A nanobody against a Myxococcia DUF192 domain-containing protein

The nanobody covered a surface of its target, a DUF192 domain-containing protein from Myxococcia, built mostly from loops, with contributions from a short helical stretch and from strands. Aromatic and other nonpolar side chains lay there among several acidic ones. All the structures and binding changes described here were computed predictions, and none was observed experimentally.

Target sequence: MRWIVLAGSLVFASCRSSSAPVEPGAPARSVAPARVTPPARTGPSVRVLRQSGAPVDISVEVVREPRTRERGLMFRRDMDEDHGMIFVFPRPDHQVFWMHNTILPLDMIFIRADRTILGIVKNATPETDDPREVPGDSLYVLEVNGGFSDRHHLSAGDRVEFTDIPPASE

Starting nanobody: QVQLVESGGGLVQAGGSLRLSCAASGSIFSSLAVGWYRQAPGKQRDFLAVIKSDGSTNYADSVKGRFTISRDNAKNTAYLQMNSLKVEDTAVYYCAAWKPSYFIKPYWGQGTQVTVSS

The predicted pose of the binder on its target:
């Protein structure tokens, strides 16, 4: 499957039936405004300070309570490239995940209490039940789209900074 | 609190069969997923199979077709039937049980030794 990135192009109407000649007046390119100004970032986020290259910013849903951690990303059908879910646990522990009822392919980024990446499980296959884990203890787990870590060159040892991520409530 | 005790291990000839049992204490067994793992000397613990509370199962590719996981909720017991055993199946076998949520927080058994001789 090829990913097609459309950047800065023009657009037209459907052509199933022949109609009057298409005059250039084209699109319009949709100029859906390529975000003329970036929207202000609001809400919780994680910044990964890579070994090389610029930091990577990820907006997150924060799951810090037992019920929301137990739900996770189950049944989620899509997620934006720069979006993820951060699991906040009450104590560092050996965290183990699986892909039960989880249909998005995921990278699972295990983060120590000192906010360094412990390890990454890459491209977890949807709806598979084998445990996903890395050696050692983590206080946080950040889940992003499968392949994200390779596309953005994230690795174990990278430091992270949190914005608006409170500790676990229990 | 759930306590798990494995049994049924021992010495078996290659090509033979063993049935392992995982007896659970506590009243919540029927609501838990149960998994079997093994660890050979000097190696990391390997996942083998899981049976969920609804009876559905999944297997690691290395044992698919040879091993069968099952459960009897009335006896608070899960089983691993191991057929066509090979020398490389020699390991300590562990059962684990956990609440089927997004992440796994297992209760572990103490393990039972399986030794397959040629």
């Amino acid at each position: 499957m090829r990913w097609i990135v459309l950047a800065g192009s023009l657009v037209f109407a459907s052509c199933r039936s022949s109609s009057a000649p298409v005059e250039p007046g084209a699109p319009a390119r949709s100029v859906a405004p390529a975000r003329v100004t970036p929207p202000a970032r609001t809400g919780p986020s994680v910044r990964v300070l890579r070994q090389s290259g610029a930091p990577v910013d990820i907006s997150v849903e924060v799951v810090r309570e037992p019920r929301t951690r137990e739900r996770g990303l189950m049944f989620r059908r899509d997620m934006d490239e720069d979006h993820g879910m951060i699991f906040v646990f009450p104590r560092p522990d050996h965290q183990v995940f699986w892909m039960h009822n989880t249909i998005l392919p995921l990278d699972m980024i295990f983060i120590r209490a000192d906010r360094t990446i412990l390890g990454i499980v890459k491209n977890a296959t949807p709806e598979t039940d084998d445990p996903r884990e890395v050696p050692g203890d983590s206080l946080y787990v950040l889940e992003v789209n499968g392949g994200f870590s390779d596309r953005h060159h994230l690795s174990a040892g990278d430091r992270v900074e949190f914005t608006d991520i409170p500790p676990a409530s229990e | 609190q759930v306590q798990l005790v494995e049994s049924g291990g021992g010495l078996v000839q290659a090509g033979g069969s063993l049935r392992l049992s995982c007896a659970a204490s506590g009243s919540i067994f029927s609501s838990l997923a149960v998994g079997w793992y093994r660890q050979a000397p000097g190696k990391q613990r390997d996942f083998l199979a899981v049976i969920k509370s609804d009876g559905s199962t999944n297997y690691a590719d290395s044992v698919k077709g040879r091993f069968t996981i099952s459960r009897d909720n009335a006896k608070n017991t899960a089983y691993l039937q191991m057929n066509s055993l090979k020398v490389e199946d020699t390991a300590v076998y562990y059962c684990a049980a956990w609440k089927p949520s997004y992440f796994i927080k297992p209760y572990w058994g103490q393990g039972t030794q399986v030794t397959v001789s040629s």

Residues are numbered sequentially along each chain, without an antibody numbering scheme. Every substitution was in the binder, and each mutant was made from, and compared with, the best design up to that point, called the parent.

Mutant 1. Evaluating N58S suggested far better binding to the target. In CDR2, the asparagine had rested against target D129 and hydrogen-bonded to it, whereas the serine only grazed D129 and D130. Elsewhere, binder A33 and K52 came against target W98, and K52 also settled against target D129. The smaller side chain may have let its neighbours seat more closely, which would have been worth more than the lost bond. This mutant became the parent.

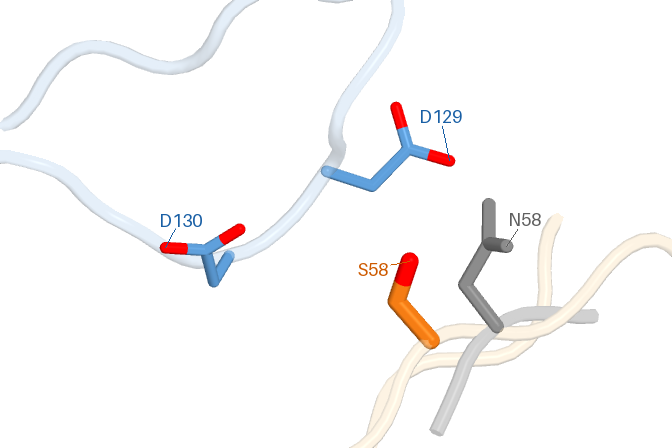
N58S beside target D129 and D130, with the old side chain in gray, the new one in orange and target residues in blue. Throughout, dashed lines are the polar contacts of just the one model drawn; the discussion ignores those that don't recur across predictions.

Mutant 2. With S101F and Y102N in CDR3, binding was predicted to be severely compromised. Binder Y102 had filled a pocket lined by target E70 through M74, F87, F97, T102 and E143, hydrogen-bonding to E143. The asparagine found new backbone bonds but reached neither the phenylalanines nor E143, and F101 lacked the serine's backbone hydrogen bond to target W98. An underfilled pocket was a plausible cause, though either substitution could have contributed.

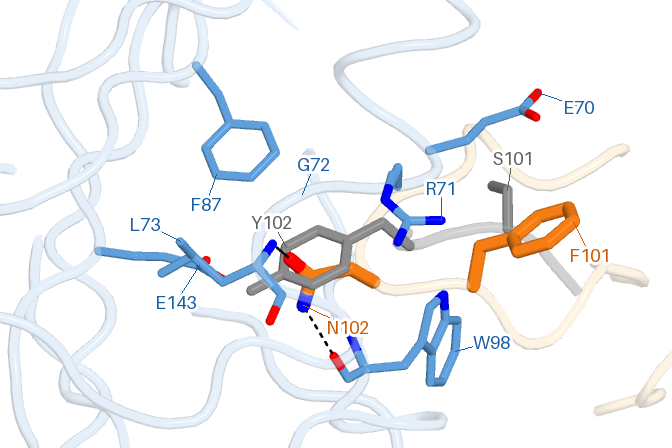
S101F and Y102N with target E70, R71, G72, L73, F87, W98 and E143.

Mutant 3. Predicted affinity for the mutant carrying S31I and S58N fell sharply. Position 31, in CDR1, made no lasting contact as either serine or isoleucine, while the restored N58 leaned on target D129 again. Given the first mutant, the reversion was the likelier cause, although an indirect effect of S31I could not be excluded.

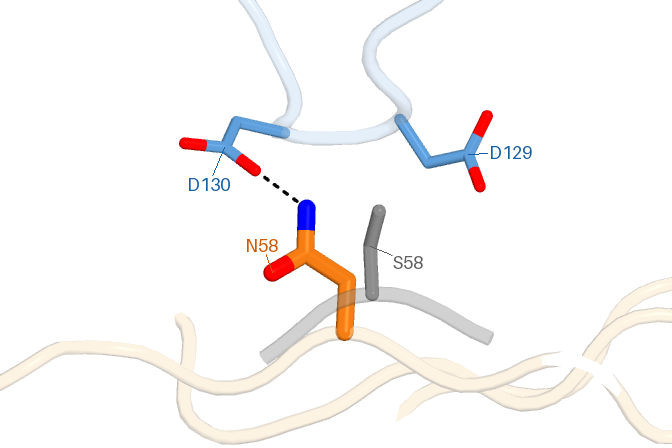
S58N beside target D129 and D130.

Mutant 4. Next came F103E, and computed affinity was much worse. The CDR3 phenylalanine had lain against target R69, E70, F89 and F97. The mutant could not be placed reliably on the target, so there were no new contacts to read. Presumably a carboxylate was a poor match for two aromatic rings and the like charge of E70.

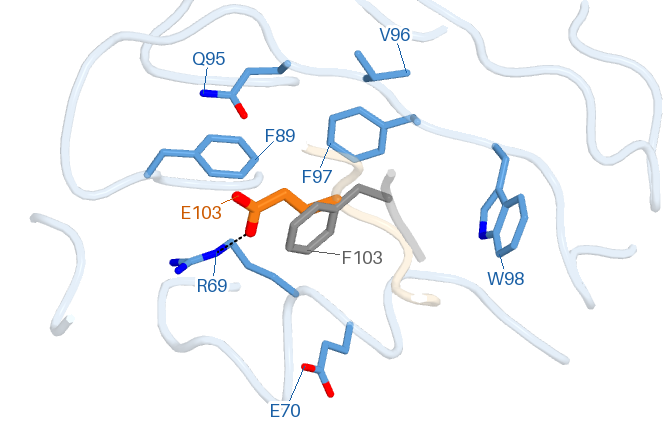
F103E with target R69, E70, F89 and Q95 through W98.

Mutant 5. The prediction for S101F with Y102S was greatly impaired binding. No dependable binding geometry emerged. A serine could hardly have spanned the pocket to target F87 and E143 as the tyrosine had, but S101F was present here as in mutant 2, so the effects of the two positions remained entangled.

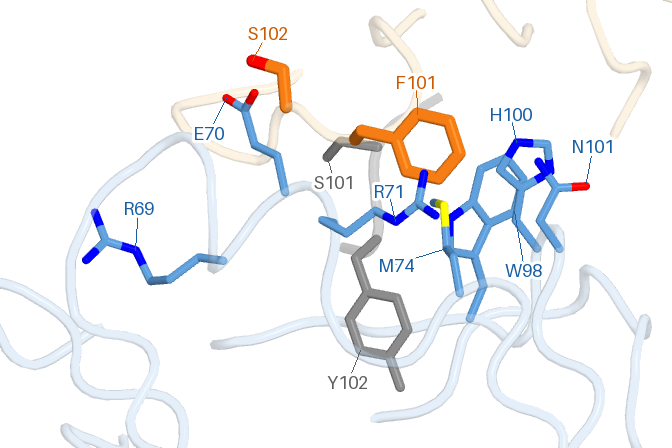
S101F and Y102S laid onto the parent's pose, with target R69, E70, R71, M74, W98, H100 and N101.

Mutant 6. Modelling F103G suggested far poorer binding, again without a trustworthy placement of the binder. Glycine removed the ring that had met target F89 and F97 and probably loosened CDR3 as well. Since no charge was introduced this time, loss of nonpolar contact offered an explanation common to both this mutant and F103E.

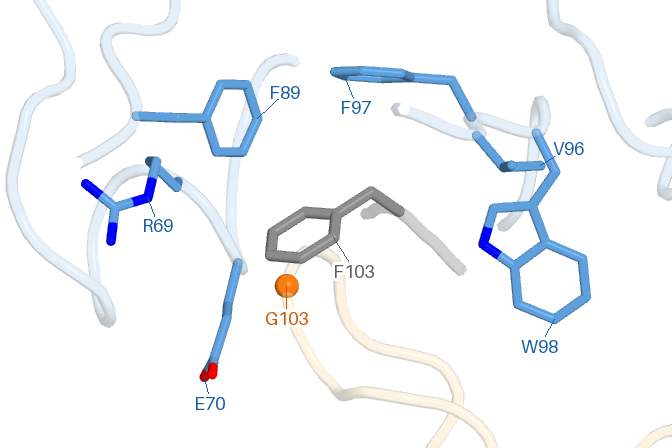
F103G laid onto the parent's pose, with target R69, E70, F89, V96, F97 and W98.

Mutant 7. With F103Y, binding was expected to be essentially untouched. The tyrosine met the same target residues as the phenylalanine, R69, E70, F89 and F97, and its hydroxyl found no hydrogen-bond partner. The ring appeared to be what this patch required, with room for the extra group but no reward for it. The parent kept F103.

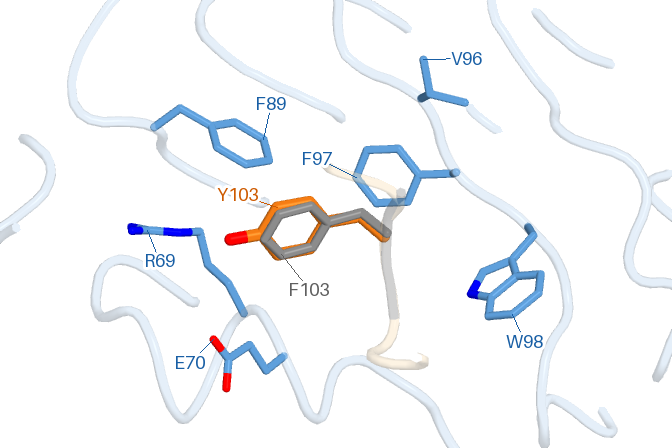
F103Y with target R69, E70, F89, V96, F97 and W98.

Mutant 8. Predicted affinity for the mutant combining T57A and Y102H went up. In the pocket, the histidine gave up the tyrosine's packing against target E70, R71 and L73, but still reached F87 and F97 and kept the hydrogen bond to E143. It added bonds to target T102 and the backbone of target W98. Nearby, binder W98 met target P131, and binder K99 drew against target E70. A compact ring with two polar nitrogens seemed well suited to this partly aromatic, partly polar pocket. Position 57 in CDR2 made no persistent contact before or after, but the two substitutions were not separated, and both passed into the new parent.

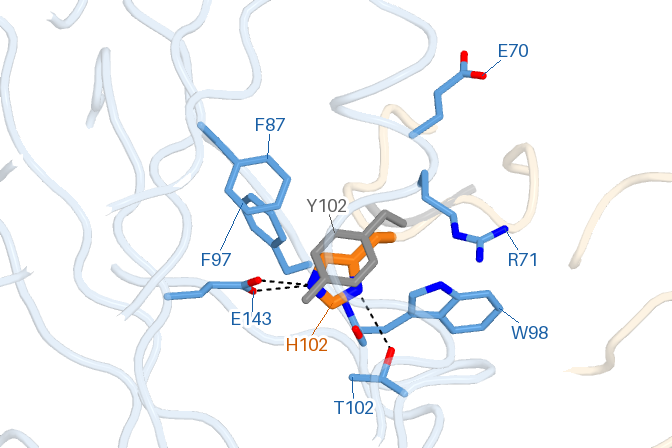
Y102H with target E70, R71, F87, F97, W98, T102 and E143.

Mutant 9. I104L followed, and modelled affinity worsened greatly. The leucine kept this CDR3 position's main-chain hydrogen bond with target V96 and its contacts with V96 and W98, and it also touched target F97. Binder K52 lost its hydrogen bond to target H100, which binder P100 now contacted. These small changes did not explain so large a loss, though isoleucine's β-branch may have helped to hold the loop's shape.

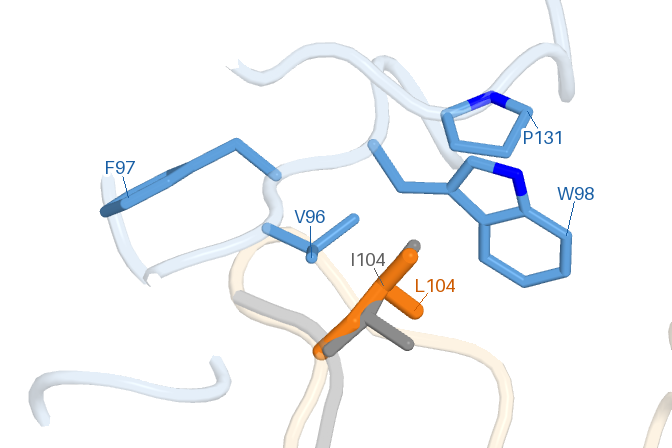
I104L with target V96, F97, W98 and P131.

Mutant 10. For P100W, the calculation returned severely impaired binding. The CDR3 proline had sat against target W98, whereas the tryptophan lay against target H100, and the binder shifted on the surface. Binder K52 lost its packing with target W98, as did binder K99 with target E70. The large indole probably could not fit where the proline had, and the loop also lost a backbone restraint.

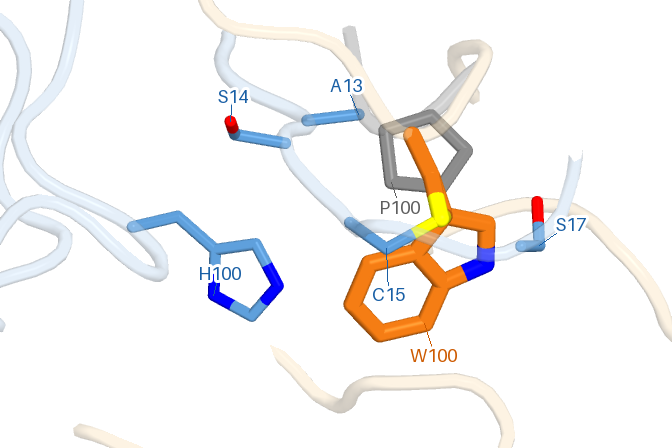
P100W, with the parent laid onto the new pose, and target A13, S14, C15, S17 and H100.

Mutant 11. Evaluation of F103P pointed to much poorer predicted binding. The proline still touched target F89 and F97 and added R69, but hydrogen bonds were lost between binder H102 and target T102 and between binder K52 and target H100. Touching the same residues was apparently not enough. Proline offered less surface than an aromatic ring and may have distorted the backbone beside the histidine.

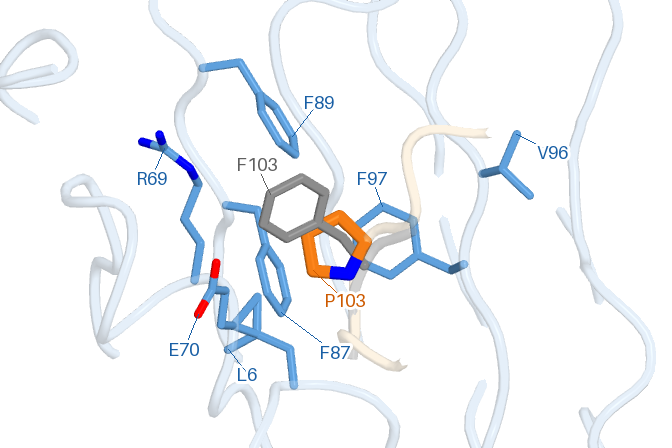
F103P with target L6, R69, E70, F87, F89, V96 and F97.

Mutant 12. With S101D and F103Y together, binding was expected to be badly compromised. The aspartate put a negative charge next to target E70 and lost the serine's backbone hydrogen bond to target W98. The tyrosine kept the aromatic contacts and bonded to target Q95, but binder A33, F47 and V50 lost contact with target W98, D130 and D129, respectively. Because F103Y alone had been neutral, albeit in an earlier parent, repulsion at D101 was the likelier cause.

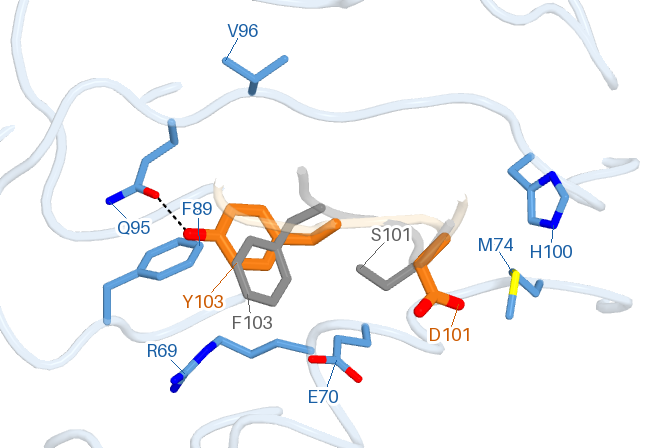
S101D and F103Y with target R69, E70, M74, F89, Q95, V96 and H100.

Mutant 13. Predicted affinity for the K52Y mutant dropped steeply. The CDR2 lysine had lain along target W98, H100 and D129, with a hydrogen bond to H100 and a salt bridge to D129. The tyrosine retained only D129, through packing and a hydrogen bond, and binder A33 came away from target W98. This acidic loop seemed to favor a flexible, positively charged partner over a neutral ring.

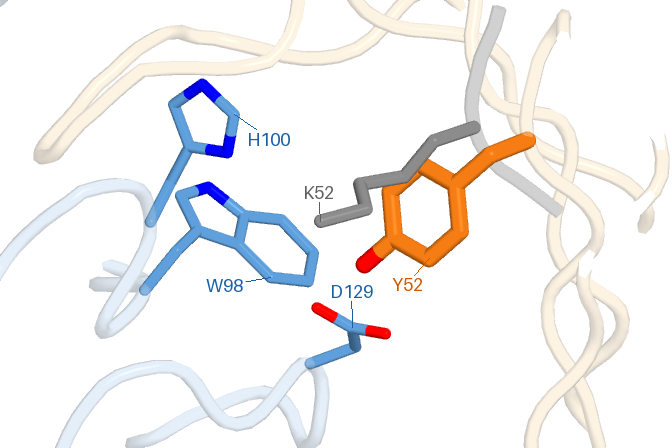
K52Y with target W98, H100 and D129.

Mutant 14. S58D was tried, and computed affinity worsened. Where the serine had only brushed target D129, the aspartate hydrogen-bonded to its backbone, but brought a carboxylate close to both D129 and D130. Repulsion probably outweighed the bond, and size may also have counted, since the similarly sized asparagine had fared worse than serine too.

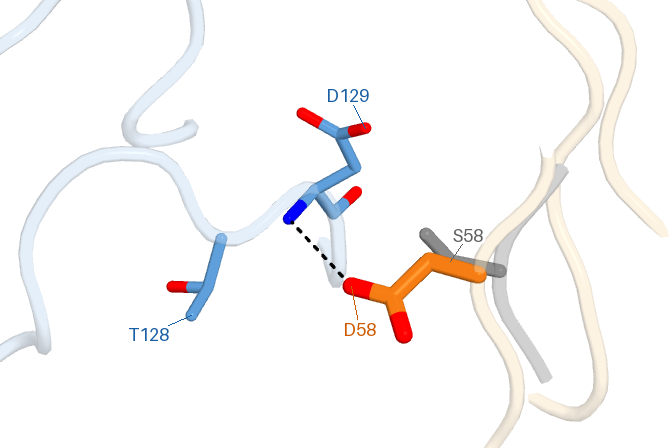
S58D beside target T128 and D129.

Mutant 15. The prediction for S58N with H102Y was strongly impaired binding. Both were reversions, leaving T57A as the only difference from the starting nanobody. N58 bonded to target D129 again, while Y102 regained its broader packing but lacked the histidine's bonds to target T102 and W98. Binder K52 also parted from target W98. T57A alone evidently could not sustain the earlier gains, although the loss could not be apportioned between the reversions.

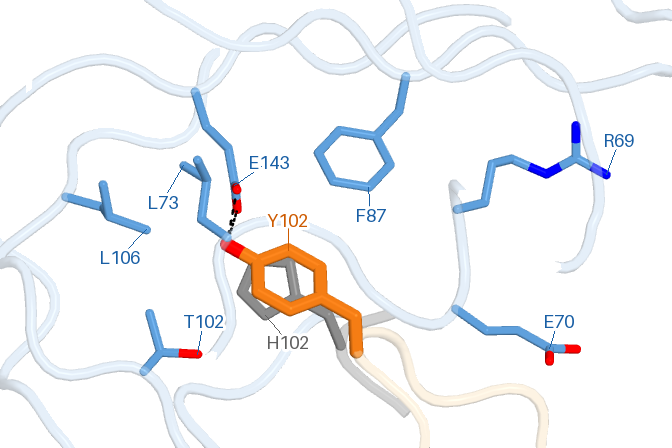
H102Y with target R69, E70, L73, F87, T102, L106 and E143.

Mutant 16. Modelling S101T suggested better binding. Like the serine, the threonine rested against target E70 and made the backbone hydrogen bond to target W98. Binder F103 gained contact with target Q95, while binder K99 lost its packing against E70. The contacts did not clearly account for the gain, though a β-branched residue might have steadied CDR3. This mutant became the parent.

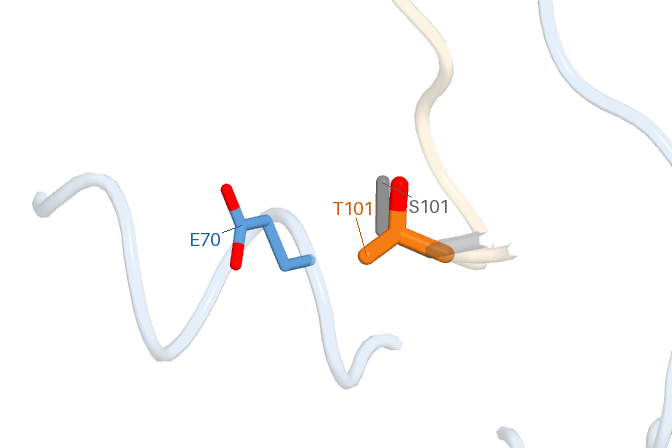
S101T beside target E70.

Mutant 17. With T101S and H102R, binding was predicted to stay about the same. The arginine kept the histidine's hydrogen bonds to target E70, W98 and T102, still reached F87 and F97, and formed a salt bridge with E143. The serine made the same contacts as the threonine. Since serine had been the poorer of the two in isolation, arginine may have made up the difference, but it was not tested alone. The parent was retained.

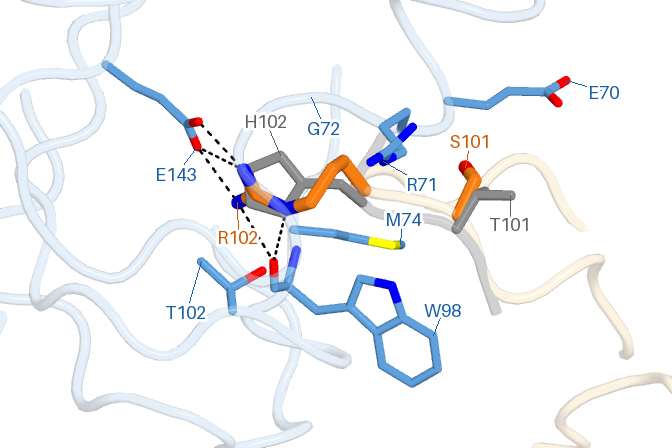
T101S and H102R with target E70, R71, G72, M74, W98, T102 and E143.

The best design was mutant 16, carrying T57A, N58S, S101T and Y102H. It was predicted to bind far better than the starting nanobody, and its interface was modelled with confidence.

Final nanobody: QVQLVESGGGLVQAGGSLRLSCAASGSIFSSLAVGWYRQAPGKQRDFLAVIKSDGSASYADSVKGRFTISRDNAKNTAYLQMNSLKVEDTAVYYCAAWKPTHFIKPYWGQGTQVTVSS

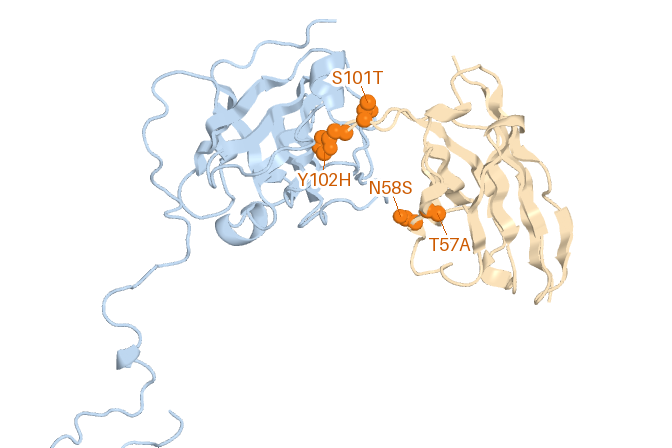
The whole final complex, with the target in pale blue, the binder in pale orange and the side chains that differ from the start as orange spheres.

Taken together, the predictions favored a binder anchored by CDR3 positions 100 to 104, with backbone hydrogen bonds to target E70, V96 and W98. They preferred proline at binder position 100, a small neutral residue at 101, threonine above serine, an aromatic ring at 103 against target F89 and F97, and isoleucine at 104. Position 102 called for a side chain that could both reach target F87 and F97 and bond to E143, ideally also to T102, as histidine and arginine did. In CDR2, they favored lysine at 52 to pair with target D129 and a small serine at 58. Around this core, binder F47 and W98 covered target P131, while binder K99 and K105 formed salt bridges with target E70 and D93, though none of these was varied. The predictions argued against acidic side chains near target E70, D129 or D130, against bulky rings at binder positions 52, 100 and possibly 101, against losing the aromatic ring at 103, and against even the conservative change to leucine at 104.